# Side-chain recognition between a minibinder and a Holliday junction resolvase

The target is an archaeal Holliday junction resolvase.

Target sequence: MVNSLNSFFEREGIKAIAYRLRQSRFATQLADILVDSKIAEYYLAIECKSLDARKTRSLYFKQHFSEASGGHQIERETDFITRSGRQGILAVELRYGVGKSRTAHLVPWGQIFDRYNEGEAGITLQEVQVNPPLERRGGAYEISRLDILRITGYYDLAGNGLLHEVDLYPEDLSLEE

Starting binder sequence: SAHLEKVRELIEEWLEETGTRVDRLSTDPDELIRLLKAIAREHPGREGHVEWLIRNLRAIQRQ

The two are predicted to dock like this:
């Protein structure tokens, strides 16, 4: 993920840098990947999950996220995202078994928090898959402007927030069979 | 609406990526859907994003 992001930034001439947060035995990790940029659409915190799609029907908030002394991981990461002014992304990799290509989907963090805060158990893999998969080249994920800007760019640079309206996922649309 | 404006911004980004020139992007979801389908026939490789955009436009129509 980090290499794919930094290759994308270099290719597009975007002033942004991705780096992996190291785990510390003395501090709870706040996200898997940070992206630093003066460009709001690229000022990110990214949590990564990899799931076996044969073994689960959902990303479960109790099962696939951790608890710590500071609370549930979703609560802690939402607090970090909110206080830092970053936009949050959950990157979900789905594994389909031996000999089958994996997929990766970028999910808006606002959807994760809203579902968690409403007391829901998780988000289905079908709902994850509503998000367009990342392109793959030579077995690596390739990131484009459209992949990021679909999720980000909901900040009104004049300070008029659109986060709640633009965090709406088209789940109602995906359930039309 | 804010949802339509965001969808229109994403369509503009894809138009730039494909080199497609449009003088003024419509505000009518039906016209946007027709445009997306026409461009998708000429520029494969973004089928998932095109489908997602069309789904959002149809949701906007149902509001």

All structures here are modelled, and every statement about binding is a prediction, not a measurement.

## The binder's first and third helices

Step 1 makes R62A in the binder's third helix. The model cannot place the starting design reliably on the target, so R62, like every starting residue, has no assignable partners. The variant underperforms in silico. It too lacks a settled position, leaving no contacts to explain the result.

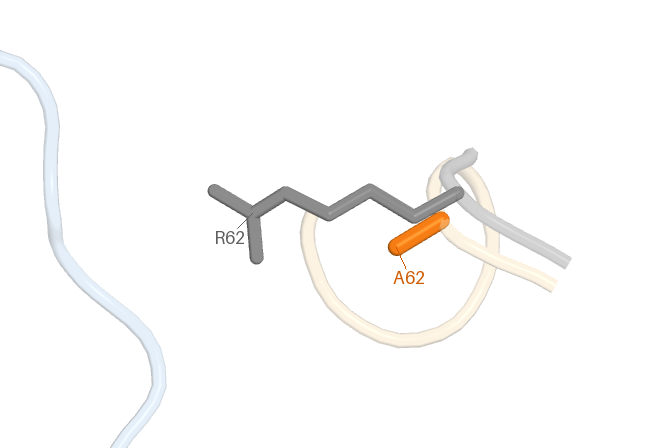
R62A, with the old side chain gray and the new one orange; target residues, blue in close-ups, are too distant to appear here. In every panel, a dashed line is a polar contact in that particular model; the discussion ignores those that don't recur across predictions.

Step 2 returns to the start and combines L10F in the first helix with R55I in the third. The pair is predicted to destabilize the complex. Placement stays uncertain, and the larger ring cannot be judged apart from the lost charge.

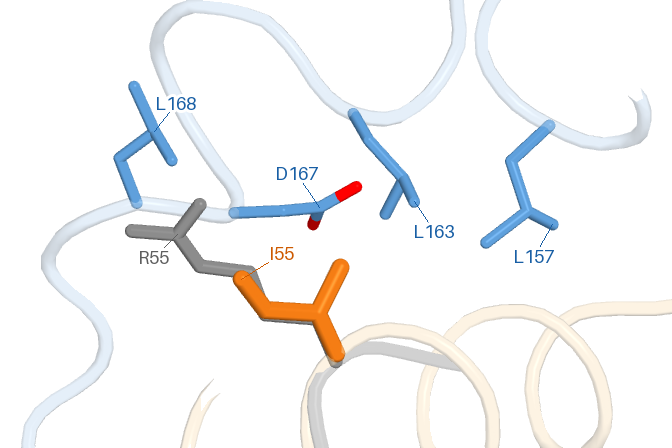
R55I, with target residues L157, L163, D167 and L168.

Step 3 tries K6V, replacing a long, positive side chain in the first helix with a short, branched one. This design is less likely to bind, by the model, and offers no dependable structure to show why.

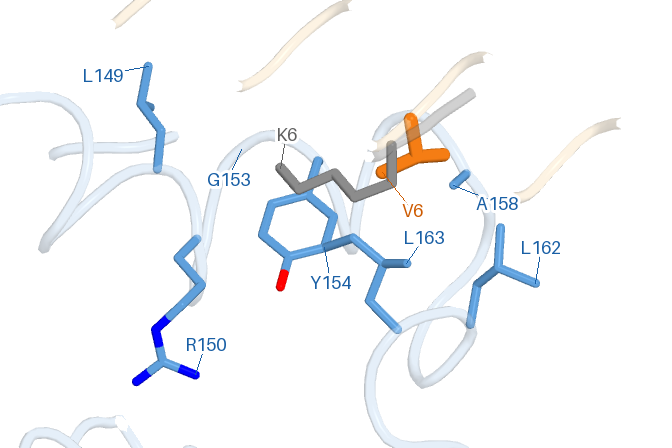
K6V, with target residues including L149, R150, G153 and Y154.

Step 4 brings together L10V, the loop mutation R46M, and R62G. The result is a poorer predicted binder, again without a defined interface. Valine and glycine both suit helices less well than the residues they replace, which may contribute.

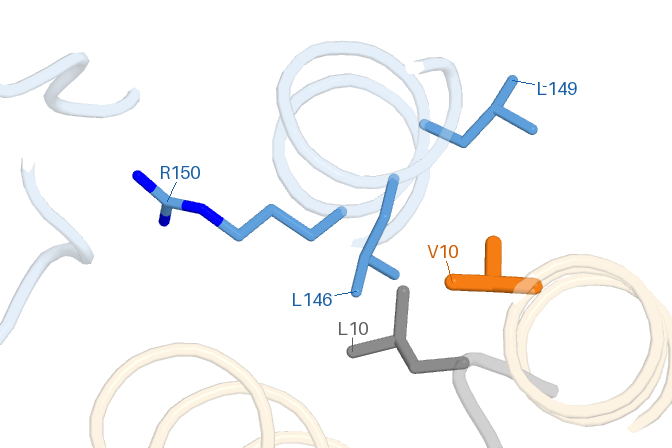
L10V, with target residues L146, L149 and R150.

Step 5 lines one face of the first helix with aromatic rings through K6F, L10W and E13Y. It is expected to be a weaker binder than the start. The added hydrophobic surface does not settle its position.

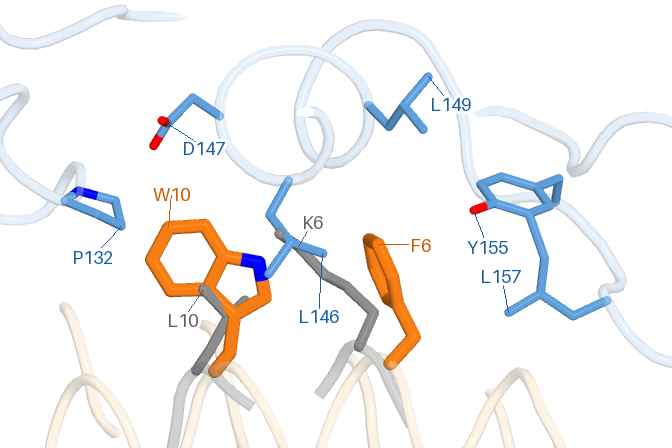
L10W and K6F, with target residues including P132, L146, L149 and Y155.

Step 6 tests K6F alone. It also underperforms in silico, with no trustworthy contacts. Since valine and phenylalanine both fall below lysine, binder position 6 may prefer a side chain with some polar character.

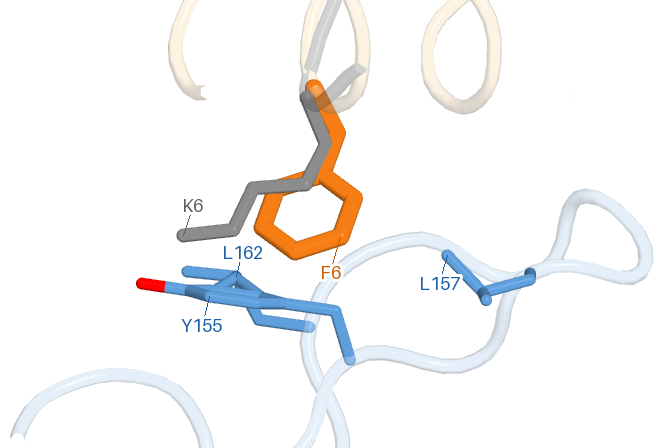
K6F, with target residues Y155, L157 and L162.

## Along the target helix from R145 to G153

Step 7 applies K6R, E13V and the loop mutation G45T to the start, where none of the three has known partners. The combination is predicted to stabilize the complex and becomes the best design so far. An interface can now be read: binder R6 lies against target Y154, V13 meets target R145 and L146, and T45 makes no consistent contact. Valine plausibly suits the target leucine better than a carboxylate does, and arginine's flat end suits an aromatic ring, but the credit belongs to the three mutations jointly.

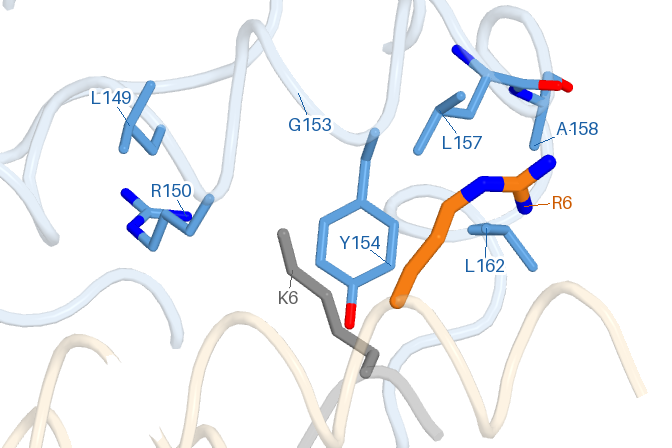
K6R, with target residues including R150, G153, Y154 and L162.

Step 8 reverses a first-helix charge with E17R. The glutamate rests against target R145 and hydrogen-bonds to the backbone of R145 and L146. The variant is far less likely to bind, by the model, and can no longer be placed reliably. Backbone NH groups exposed at the start of a helix welcome a carboxylate; arginine cannot accept their hydrogen bonds and is probably repelled by R145 as well.

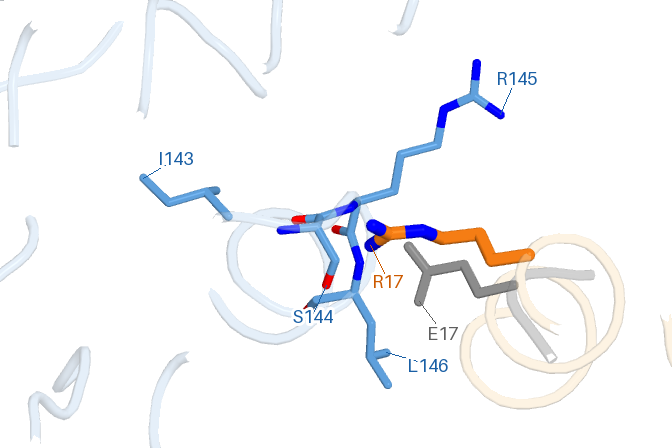
E17R, with target residues I143, S144, R145 and L146.

Step 9 makes E16W at the neighbouring position, where glutamate has no lasting target contact. Predicted binding is about unchanged, and the mutation is not kept. The tryptophan reaches target R145, but binder V13 loses target L146, so gain and loss may cancel.

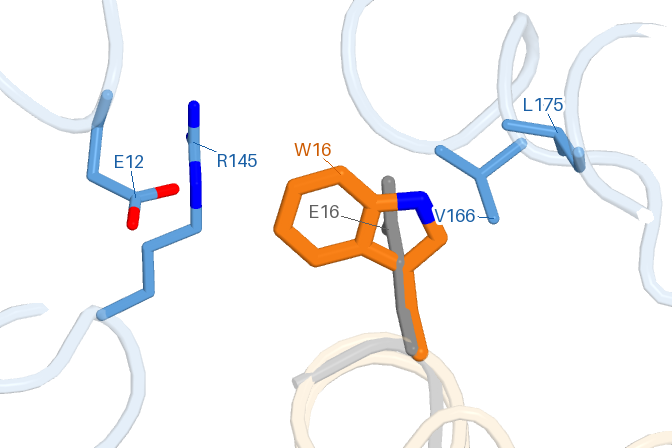
E16W, with target residues including R145, V166 and L175.

## The third helix and the surface around target V130 and L168

Step 10 trims a third-helix side chain with R55A. The arginine leans on target V130 and V166. The variant outperforms in silico and is carried forward as the best design so far. A55 now touches target L168, as do binder W52 and N56, while binder H3 gains target V166. In exchange, binder W52 leaves target L163, R58 leaves target D172, and R62 loses a salt bridge to target D167. A small side chain probably gives L168 room to settle against the helix, which appears to outweigh those losses.

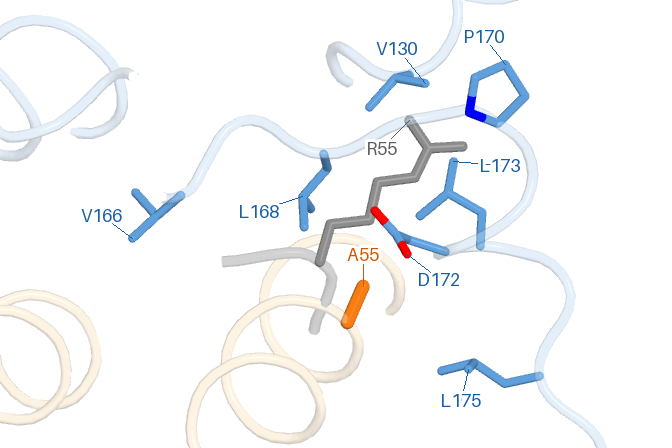
R55A, with target residues including V130, V166, L168 and D172.

Step 11 combines K37H, H49M and W52Q. K37, in the second helix, forms a salt bridge with target E177. In the third helix, H49 contacts target P132 and L146 and hydrogen-bonds to D147, while W52 spreads across target P132, R150, Y154 and L168. This is a much poorer predicted binder, with no reliable placement. Glutamine lacks tryptophan's broad nonpolar face, and methionine is a poor substitute for histidine's hydrogen bond. Either loss, or that of the salt bridge, could contribute; the step does not separate them.

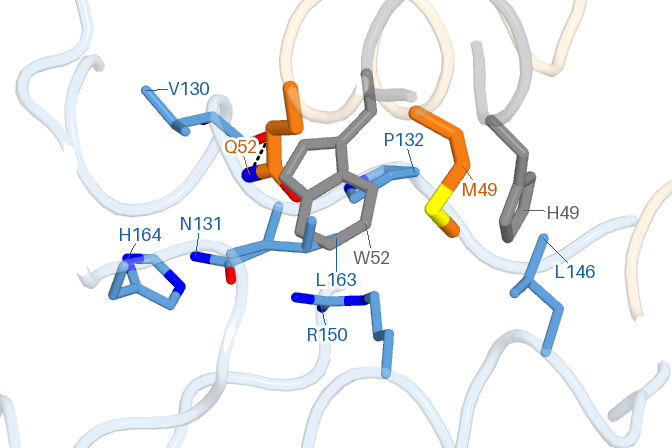
W52Q and H49M, with target residues including V130, P132, L146 and R150.

## Around target L149 and Y154

Step 12 pairs L10K with R62P. L10 sits among target L146, L149 and R150, and R62 now forms a salt bridge with target D172. The mutations are predicted to destabilize the complex severely, and the binder's position becomes uncertain. Lysine would bring a positive charge into a largely nonpolar patch beside an arginine, while proline removes the salt bridge and may distort the helix end. Both are plausible causes.

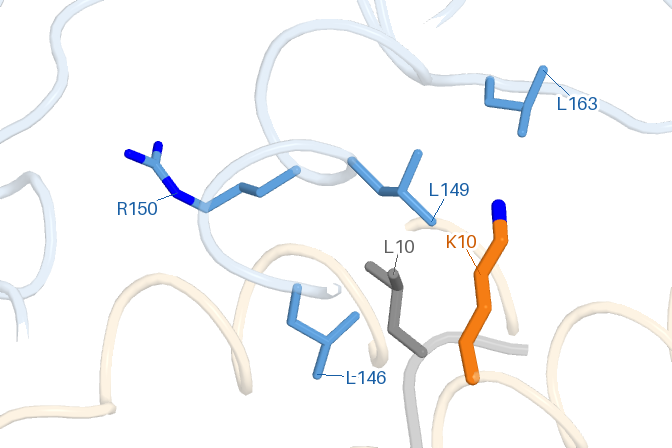
L10K, with target residues L146, L149, R150 and L163.

Step 13 makes R6N. In the best design so far, R6 lies on target Y154 and hydrogen-bonds to the backbone of target G153. The variant is expected to be a weaker binder. Asparagine keeps the tyrosine contact but not the hydrogen bond, probably because it is too short to reach.

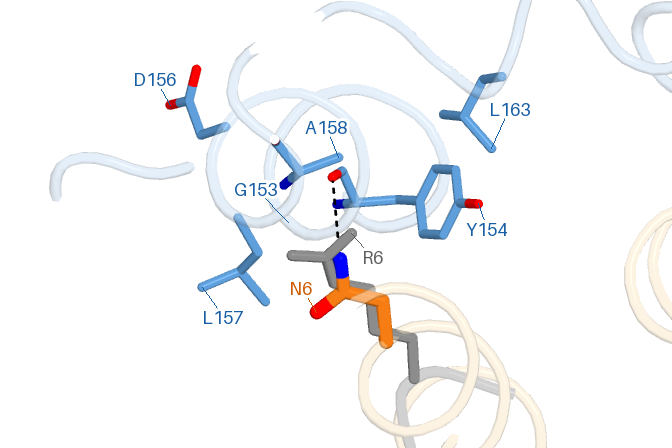
R6N, with target residues including G153, Y154 and L157.

Step 14 replaces the same arginine, with its contacts to G153 and Y154, through R6W. The design performs about equally in silico, and arginine stays. Tryptophan covers target R150, Y154 and L157, while a salt bridge between binder R46 and target D147 disappears. Wider packing seems to compensate for the missing hydrogen bond, as asparagine's could not. Phenylalanine did not help here earlier, though that was a smaller ring on a binder without a settled position.

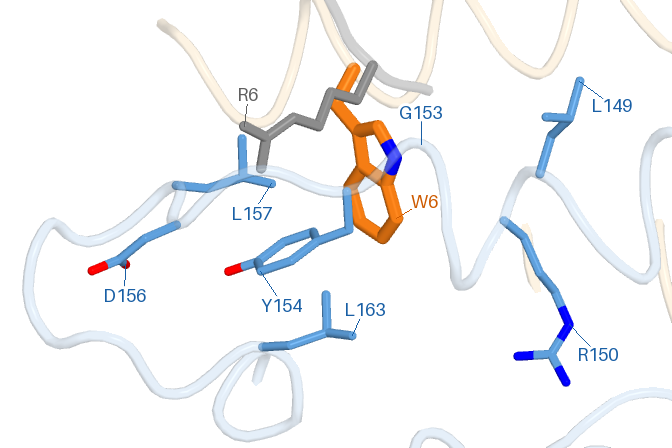
R6W, with target residues including R150, G153, Y154 and L157.

Step 15 combines R6E with A55R, changing the arginine at target G153 and Y154 and the alanine at target L168. The variant is much less likely to bind, by the model. The binder shifts, with E6 touching Y154 and R55 returning to target V130. Binder H3 loses target V166, W52 loses L168, and R46 loses its salt bridge to target D147. Undoing step 10 probably explains part of the drop, and glutamate, unable to donate a hydrogen bond to the backbone carbonyl of G153, may add to it.

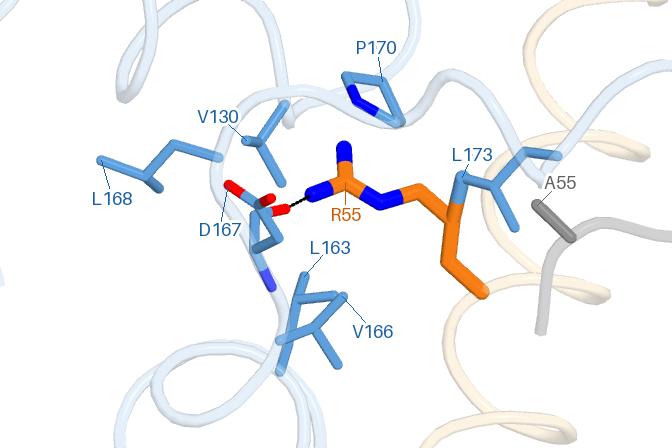
A55R, with target residues including V130, V166, D167 and L168.

## The two ends of the interface

Step 16 makes H3E and N56Q. Both original residues hydrogen-bond to target Y154; H3 also rests against that ring and target V166, and N56 against target L168. Predicted stability is about the same, and neither mutation is kept. The binder moves, leaving E3 only grazing target L162, L163 and H164, while Q56 contacts H164 and bonds to its backbone. Binder R6 trades Y154 for a hydrogen bond to the backbone of target L149, W52 trades L168 for L163, A59 gains H164, and R46 loses target D147. This end of the interface apparently allows alternative arrangements of similar worth.

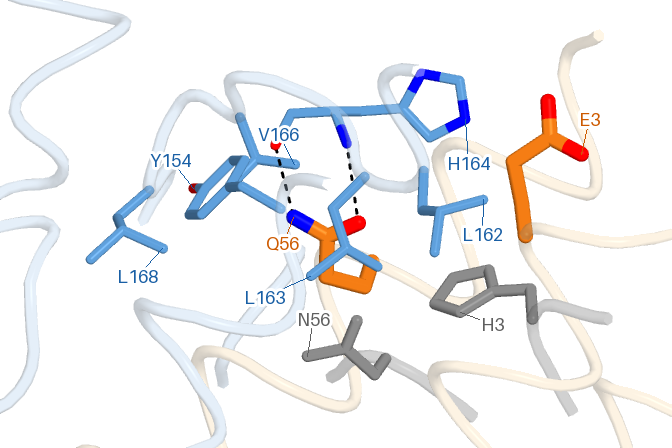
N56Q and H3E, with target residues including Y154, L163, H164 and L168.

Step 17 shortens two first-helix side chains with W14L and E17D. W14 touches target L146, and E17 bonds to the backbone of target R145 and L146. The pair is expected to make a stronger binder and becomes the best design so far. L14 keeps the contact with L146, whereas D17 only brushes target S144, R145 and L146. Binder E16 gains a salt bridge to R145 and T45 meets target E135, while binder R46 gives up its backbone hydrogen bond to E135 and its salt bridge to target D147. The smaller residues may let this end reseat, with E16 becoming the acidic partner of R145, but neither mutation is tested alone.

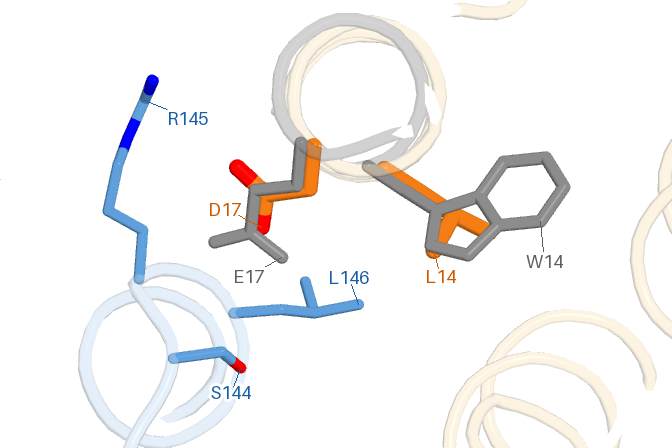
E17D and W14L, with target residues S144, R145 and L146.

## The interface as a whole

The best design overall comes from step 17 and carries K6R, E13V, W14L, E17D, G45T and R55A. It is a far better predicted binder than the start, with a confidently modelled interface.

Final binder sequence: SAHLERVRELIEVLLEDTGTRVDRLSTDPDELIRLLKAIAREHPTREGHVEWLIANLRAIQRQ

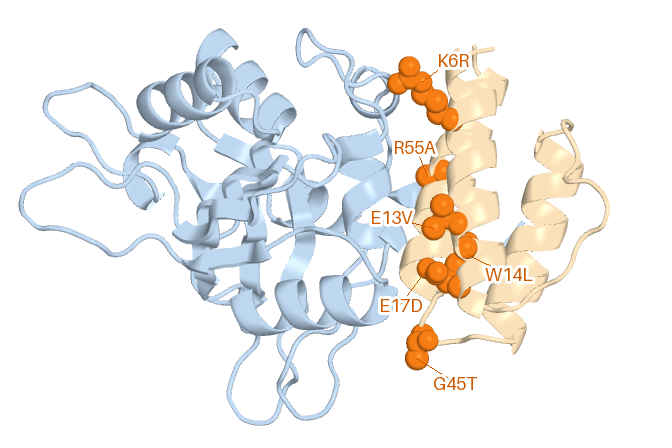
The final complex, with the target pale blue, the binder pale orange and the side chains that differ from the start as orange spheres.

The predictions favor a first helix that presents aliphatic L10, V13 and L14 to the target patch around L146 and L149, with an acidic residue near target R145. At binder position 6, they favor enough reach to do more than touch target Y154: arginine adds a hydrogen bond, and tryptophan does about as well with broader packing.

On the third helix, the favored design keeps H49 for packing and a hydrogen bond to target D147, and the broad ring of W52 against target V130, P132, R150, L163 and L168. A small residue at binder position 55 appears to make room for L168, and R62 pairs with target D172. Binder positions 3, 16 and 56 tolerate the mutations tried, and the R46 salt bridge appears dispensable.

The predictions argue directly against arginine at binder positions 17 and 55 and against a short side chain at 6. Less certainly, because the mutations come in groups, they also argue against charging position 10, removing the rings at 49 and 52, or putting a helix-breaking residue at 62.